Minibinder variants against an invasion associated locus B family protein

The target was an invasion associated locus B family protein from Alphaproteobacteria.

Target sequence: MKMRFNYAIRFVFTISMAPIIFSEPAVSRERIFVESVDGWETNKTIRENDPSPCQITHSYLDMTDDGSENSIGITRLAGQIIFMISYEKWNWPEGESFKSDLVIADEPIDPTPIWIGKEKVIYCRIPNREITKLSLGRIVIVRFPEGDADFDVSGVKNAIAAMDDCNRLSASK

Starting binder sequence: MEELVNLFVDTHMMIYDQYKTGDISDEEFEEDVQEIKESLKDYPELARRFAKKLAKRLAKEAAK

Predicted complex (target, then binder):
């Protein structure tokens, strides 16, 4: 059951235009497509003196919930994975964090992640010692107080390898 | 640049919150923080912005 009722879904806000934040011309950020691997797209931010890492994204329509779009984003920062979930109908208040389990193949990430929400997106970190758990599952479950929500991460193992290759090649100058 | 600074600060705060509640050990905390420092060592502008914003976030947290 992917999109269970949860606390965050009850907030009403201007959805946003979250993609528009990335497209606003006030600060030009170019994200170029690099490749697709197993349903994930690798992208790189191109800017002089911007060490932004490559990222991978996986977007799909949740046909169990109005056909709304889910998007999963992953990047590697400081040797760990930043795991990002976007849902079209979310409106998370800025400045708040929450603690909820991220479960992969019946194995919760240890320790329980701290999530930060902003508009349509929540994100957490997966520490280095837990990264291999991502390769074990086809879905992940976030255990919100209001109920579990599951998200499709099929293909993520090979996608992470492609992301890391992107980072290695980009670092070569 | 501001998006990446925010990501580093948010990551540090996630680590700090887990440490403060006892969910990670002293050794784990030091290792994770050191990896952030290592990632920033060659990017002085990013590191300065990170340090400034982090200090504000830590001060706000301590005032709770």

All structures and binding outcomes described here were predicted by computer, and none was measured.

1. Binder Asp23 was changed to Gln and Leu46 to Tyr. Asp23, in a loop, had formed a salt bridge with target Lys99 and touched target Pro111, while Leu46, in helix 3, had rested on target Pro51. The variant scored below the starting design, which remained the baseline. It could not be placed reliably, and either the lost charge or the bulkier ring may have been responsible.

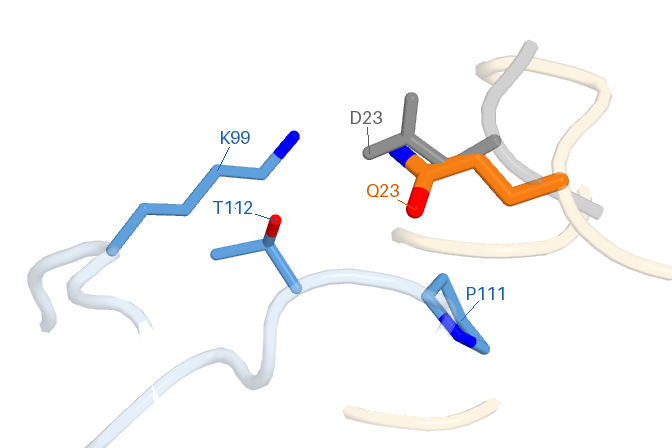
Binder Asp23 to Gln, with the old side chain gray, the new one orange, and target Lys99, Pro111 and Thr112 blue. These views use one predicted model apiece and draw its polar contacts as dashes; the text follows the consensus of the predictions, so the two can differ.

2. Binder Asp23 was changed to Glu and Asp32, in helix 2, to Asn. They had formed salt bridges with target Lys99 and Arg125, respectively. The result was a far poorer predicted binder. Its position was uncertain, but removing the charge opposite target Arg125 was a plausible cost.

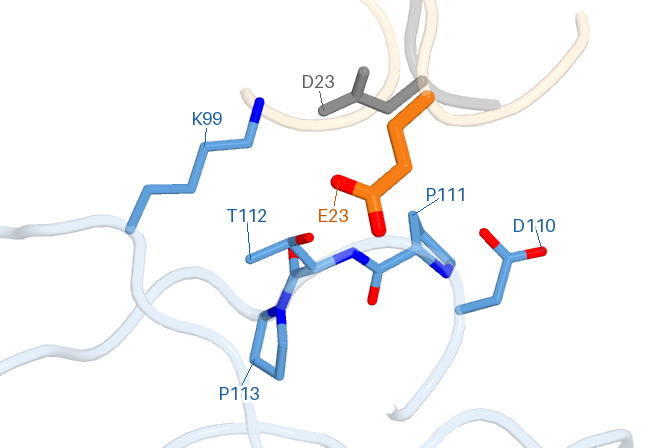
Binder Asp23 to Glu, overlaid on the baseline pose near target Lys99 and Pro111.

3. Binder Leu4, which lay against target Pro51 from helix 1, was changed to Tyr. This variant scored above the baseline and replaced it. Tyr4 contacted target Asn49, Asp50 and Pro51 and hydrogen-bonded to that aspartate, suggesting that a ring bearing a hydroxyl suited this polar loop. The binder also shifted, bringing its Phe8 and Thr11 against target Ala78, while its Asp10 lost a hydrogen bond to target Tyr123.

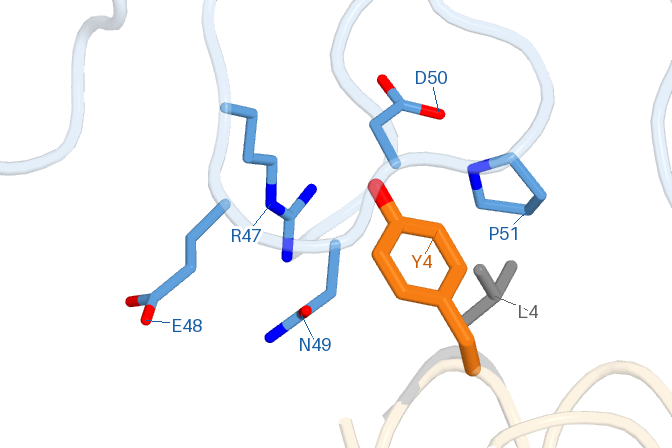
Binder Leu4 to Tyr beside target Asn49, Asp50 and Pro51.

4. Binder Ile24, a loop residue touching target Pro111, was changed to Phe. The variant scored far below the baseline. No dependable pose emerged; the rigid ring may have been too large for the space that isoleucine filled.

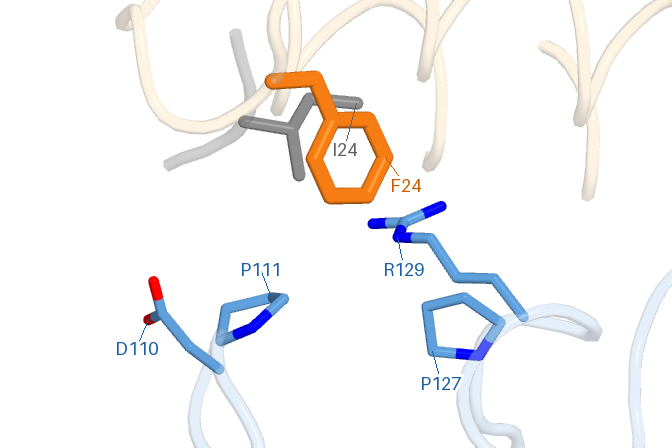
Binder Ile24 to Phe near target Pro111, Pro127 and Arg129.

5. In binder helix 1, Phe8 was changed to Ile and Thr11 to Ser. Phe8 had touched target Pro51 and Ala78; Thr11 had touched target Ala78 and Gln80 and hydrogen-bonded to target Arg125. Together they gave a much poorer predicted binder. It adopted a different pose with both new residues against target Arg125, perhaps because smaller side chains no longer supported the earlier packing.

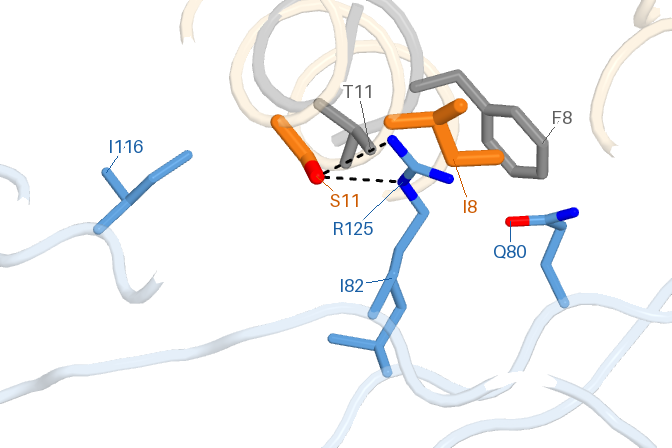
Binder Phe8 to Ile and Thr11 to Ser, with target Gln80, Ile82 and Arg125.

6. Binder Glu35, in helix 2, was changed to Lys. It had contacted target Gly79 and Asn128, hydrogen-bonding to the latter. The charge reversal scored far below the baseline. Lys35 lay against target Ala78 in a shifted pose, and binder Phe8 and Thr11 lost contact with that alanine. A positive charge was probably unfavorable at a site that included target Arg125 and Arg129.

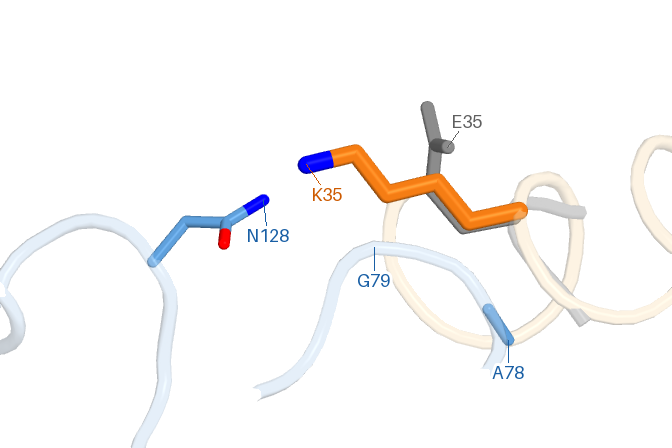
Binder Glu35 to Lys, with target Ala78, Gly79 and Asn128.

7. Binder Phe8, which sat against target Pro51 and Ala78, was changed to Lys. This was a far poorer predicted binder. Although its contacts could not be assigned, a charged side chain likely suited those nonpolar neighbors less well than an aromatic ring.

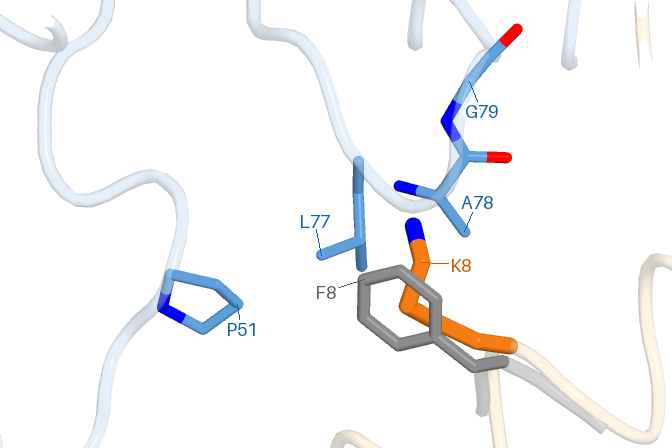
Binder Phe8 to Lys, overlaid on the baseline pose near target Pro51, Leu77 and Ala78.

8. Binder Met1 was changed to Thr, Leu7 to Tyr and Glu35 to Thr. The terminal Met1 had touched target Asn49, Leu7 in helix 1 had met target Leu77, and Glu35 had contacted target Gly79 and Asn128. The combination scored far below the baseline. Its placement was unresolved, leaving crowding at position 7 and loss of the acid at 35 as possible causes.

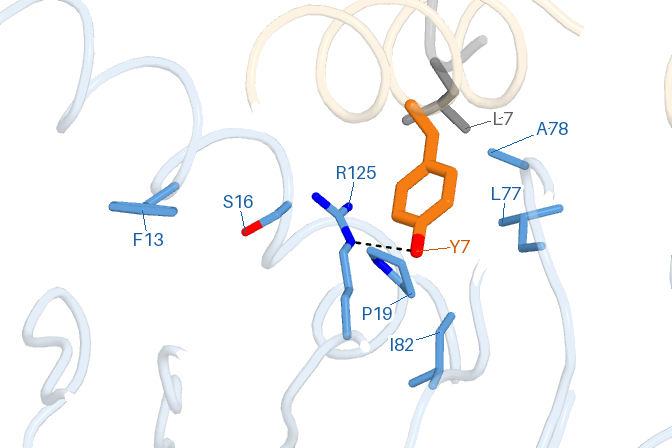
Binder Leu7 to Tyr near target Leu77, Ala78 and Ile82.

9. Binder Glu3 was changed to Phe, Glu35 to Tyr and Ser39 to Asn. Glu3, in helix 1, had formed a salt bridge with target Arg47. In helix 2, Glu35 had hydrogen-bonded to target Asn128 and Ser39 had grazed target Ala78 and Gly79. A much poorer predicted binder resulted. It lacked a trustworthy pose, but losing two acids may have reduced attraction to this arginine-rich site.

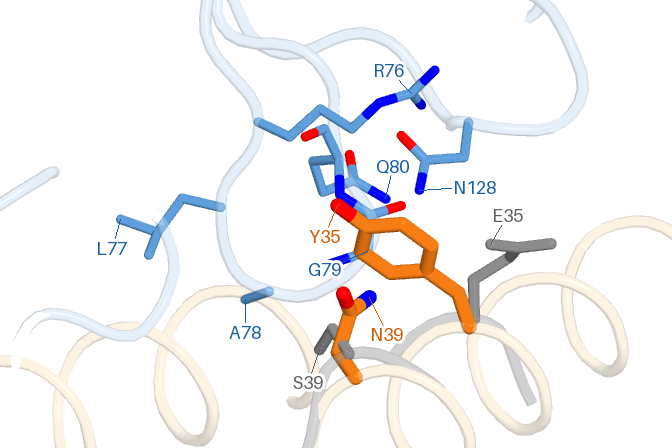
Binder Glu35 to Tyr and Ser39 to Asn, overlaid on the baseline pose near target Ala78, Gly79 and Asn128.

10. Binder Met1 was changed to Phe, Leu7 to Ala and Phe8 to Arg. Between them, the old residues had contacted target Asn49, Pro51, Leu77 and Ala78. The variant scored far below the baseline. The complex was too uncertain to interpret, though lost nonpolar packing at positions 7 and 8 was a reasonable explanation.

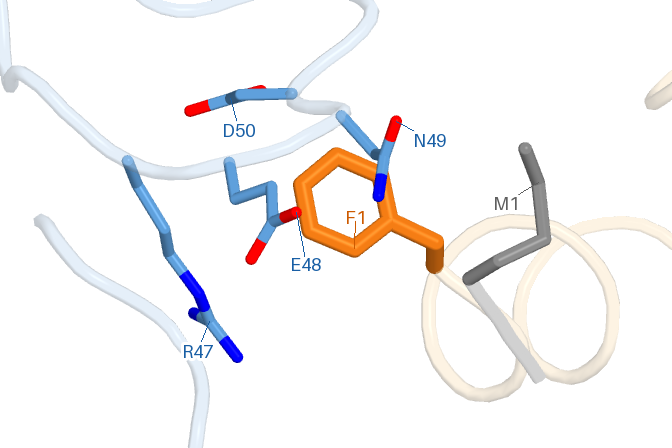
Binder Met1 to Phe, overlaid on the baseline pose near target Arg47 and Asn49.

11. In binder helix 1, Phe8 was changed to Arg, Thr11 to Phe and Gln18 to Lys. Phe8 had met target Pro51 and Ala78, Thr11 had contacted target Ala78, Gln80 and Arg125, and Gln18 had brushed target Pro111. This made a far poorer predicted binder. In a different pose, Phe11 lay against target Ile82, Ile116 and Tyr123 through Arg125, and Lys18 met target Ile114. Arg8 scarcely reached target Leu77 and Ile82. The new packing apparently did not offset the added positive charges and the loss of Phe8.

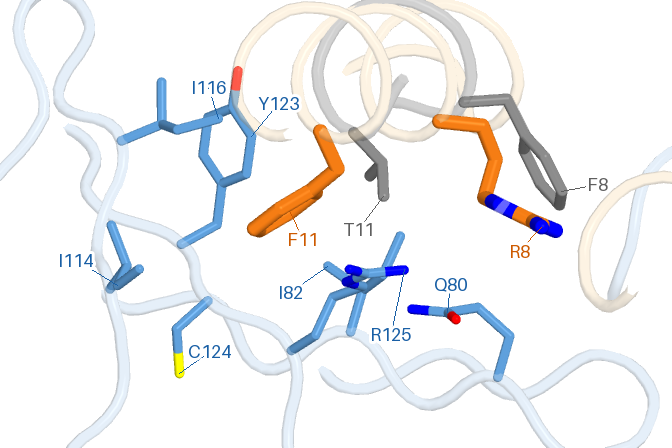
Binder Thr11 to Phe and Phe8 to Arg, with target Ile82, Ile116, Tyr123 and Arg125.

12. Binder Tyr4 was changed to Arg and Ile36, in helix 2, to Ser. Tyr4 had lain along target Asn49 through Pro51, and Ile36 had lightly touched target Ala78 and Gly79. The pair scored below the baseline. In a shifted pose, Arg4 formed a salt bridge with target Asp50 and hydrogen-bonded to the backbone of target Ser52, but also approached target Arg47. That repulsion may have outweighed the gains, while Ser36 made only marginal contact.

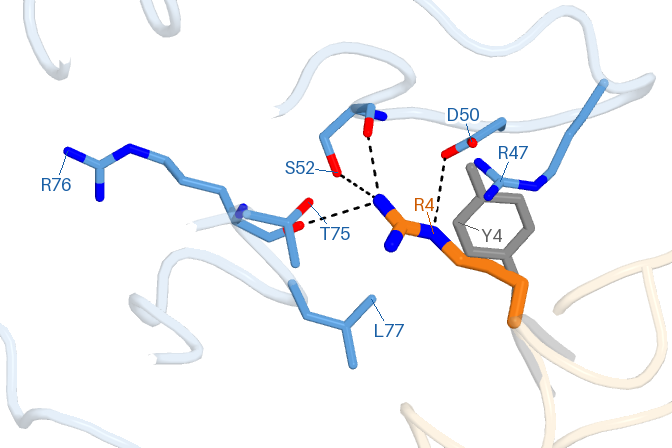
Binder Tyr4 to Arg, with target Arg47, Asp50, Ser52 and Leu77.

13. Binder Asp17 was changed to Leu and Leu46 to Met. Asp17, in helix 1, had made no consistent target contact, and Leu46 had touched target Pro51. The variant was a better predicted binder and became the baseline. Leu17 reached target Ile114, Met46 kept the proline contact, and a shift brought binder Leu7 against target Tyr123 and binder Asp10 against target Ile116. Added nonpolar contact probably helped, although neither change was tested alone.

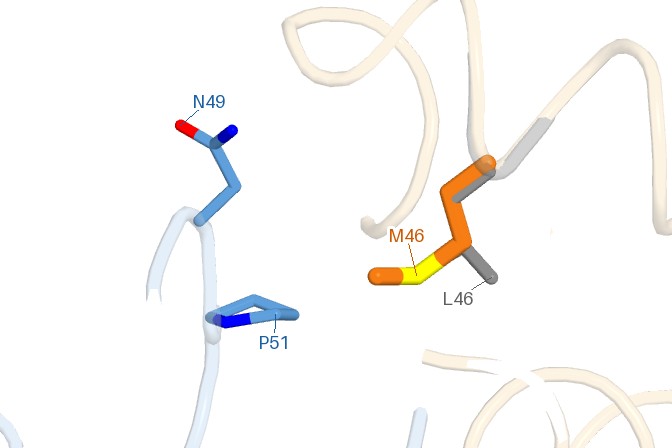
Binder Leu46 to Met beside target Asn49 and Pro51.

14. Binder Asp23 was changed to Glu and Asp32 to Asn. In this baseline, Asp23 had paired with target Lys99, and Asp32 with target Arg125 and Arg129. The variant scored below the baseline, a smaller drop than the same changes caused in variant 2. Glu23 kept its salt bridge, whereas Asn32 exchanged its salt bridges for a hydrogen bond to target Gln80, suggesting that the lost charge mattered.

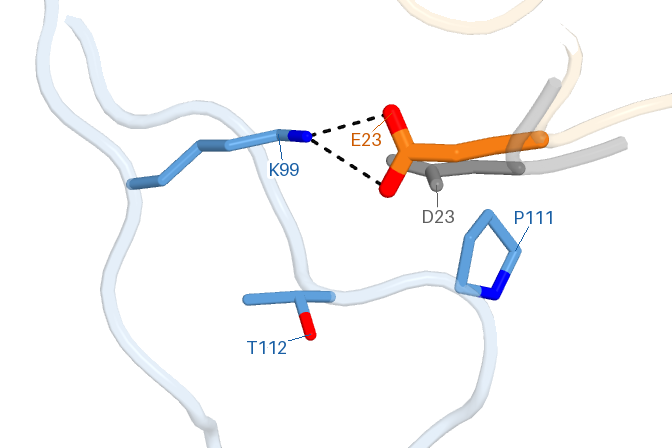
Binder Asp23 to Glu, with target Lys99, Pro111 and Thr112.

15. Binder Glu3 was changed to Gln, Ile24 to Asn and Glu35 to Lys. Glu3 had touched target Glu24 and Pro25, Ile24 had met target Pro111, and Glu35 had rested on target Ala78. The outcome was a much poorer predicted binder, with no well-defined pose. Lys35 had been costly alone in variant 6, and a polar residue at 24 may have added to the penalty.

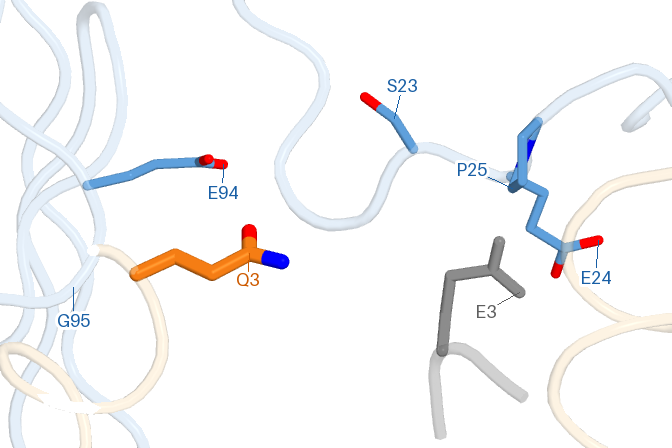
Binder Glu3 to Gln, overlaid on the baseline pose near target Ser23, Glu24 and Pro25.

16. Binder Tyr4 was changed to Leu and Ser39 to Ala. Tyr4 had contacted target Asp50 and Pro51 and hydrogen-bonded to the backbone of target Ser52; Ser39 had touched target Ala78. The variant scored about level with the baseline and was not carried forward. Leu4 met target Arg47, Asp50 and Pro51, and Ala39 stayed on target Ala78. With packing preserved, the tyrosine's hydrogen bond seemed dispensable in this background.

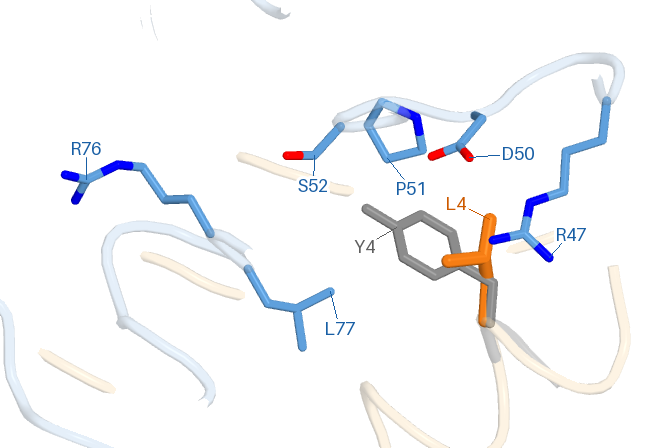
Binder Tyr4 to Leu beside target Arg47, Asp50 and Pro51.

17. In binder helix 1, Tyr4 was changed to Leu, Phe8 to Tyr and Thr21 to Asp. Tyr4 had contacted target Asp50 through Ser52, Phe8 had lain on target Leu77, and Thr21 had only just reached target Lys99. This variant scored above the baseline, and all three changes were kept. Leu4 touched target Pro51, Tyr8 stayed on target Leu77, and Asp21 formed a salt bridge with target Lys99. Binder Glu3 gained a salt bridge to target Arg29, while binder Asp32 lost one to target Arg129. The new pairing at Asp21 plausibly contributed, but was not isolated.

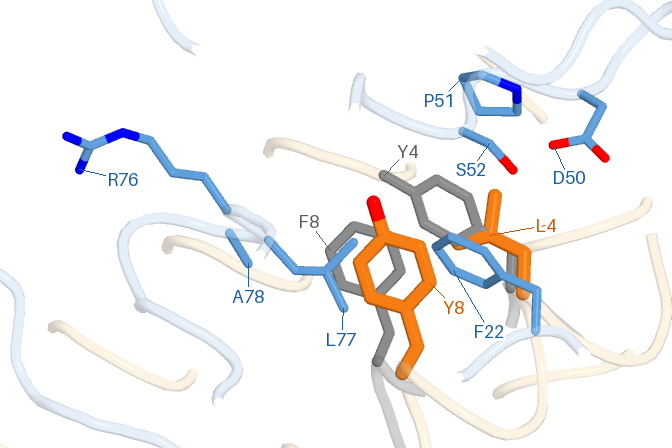
Binder Tyr4 to Leu and Phe8 to Tyr, with target Pro51, Leu77 and Ala78.

Variant 17 was the best design overall and a far better predicted binder than the start. Its net changes were Phe8 to Tyr, Asp17 to Leu, Thr21 to Asp and Leu46 to Met, and its interface was modelled with confidence.

Final binder sequence: MEELVNLYVDTHMMIYLQYKDGDISDEEFEEDVQEIKESLKDYPEMARRFAKKLAKRLAKEAAK

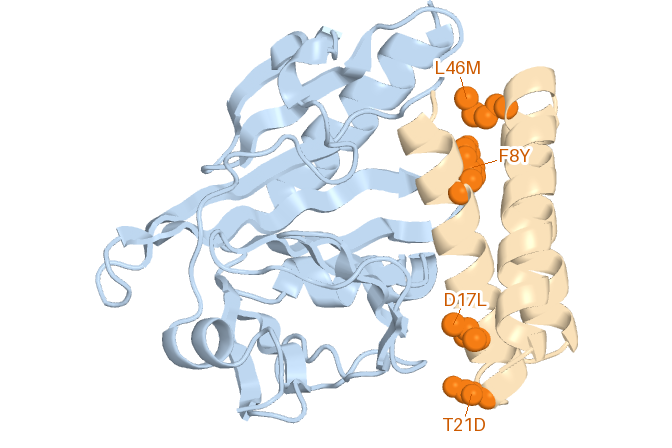
The final complex, with the target pale blue, the binder pale orange and side chains differing from the start as orange spheres.

The predictions favored a largely nonpolar face on binder helix 1. Leu7 and an aromatic residue at 8 covered target Leu77, Met14 lay across target Ile114, Ile116 and Tyr123, and Leu17 added contact with target Ile114. Target Pro51 accepted Leu or Tyr at binder position 4, alongside binder Tyr43 and Met46, while target Pro111 suited Ile at binder position 24. Binder Asp10 and Gln18 supplied hydrogen bonds. The roles of binder Asp10, Met14, Glu28 and Tyr43 rested on modelled contacts alone, as they were never varied.

Around this face, the predictions favored acids opposite the target's basic residues: binder Glu3 at target Arg29, binder Asp21 and Asp23 at target Lys99, binder Glu28 at target Arg129, and binder Asp32 at target Arg125. They also favored keeping binder Glu35. The clearest things to avoid in the binder were Lys at 8 or 35 and Phe at 24, each disfavored alone. Combined changes argued less directly against shrinking positions 7, 8 and 11 or neutralizing the interface acids.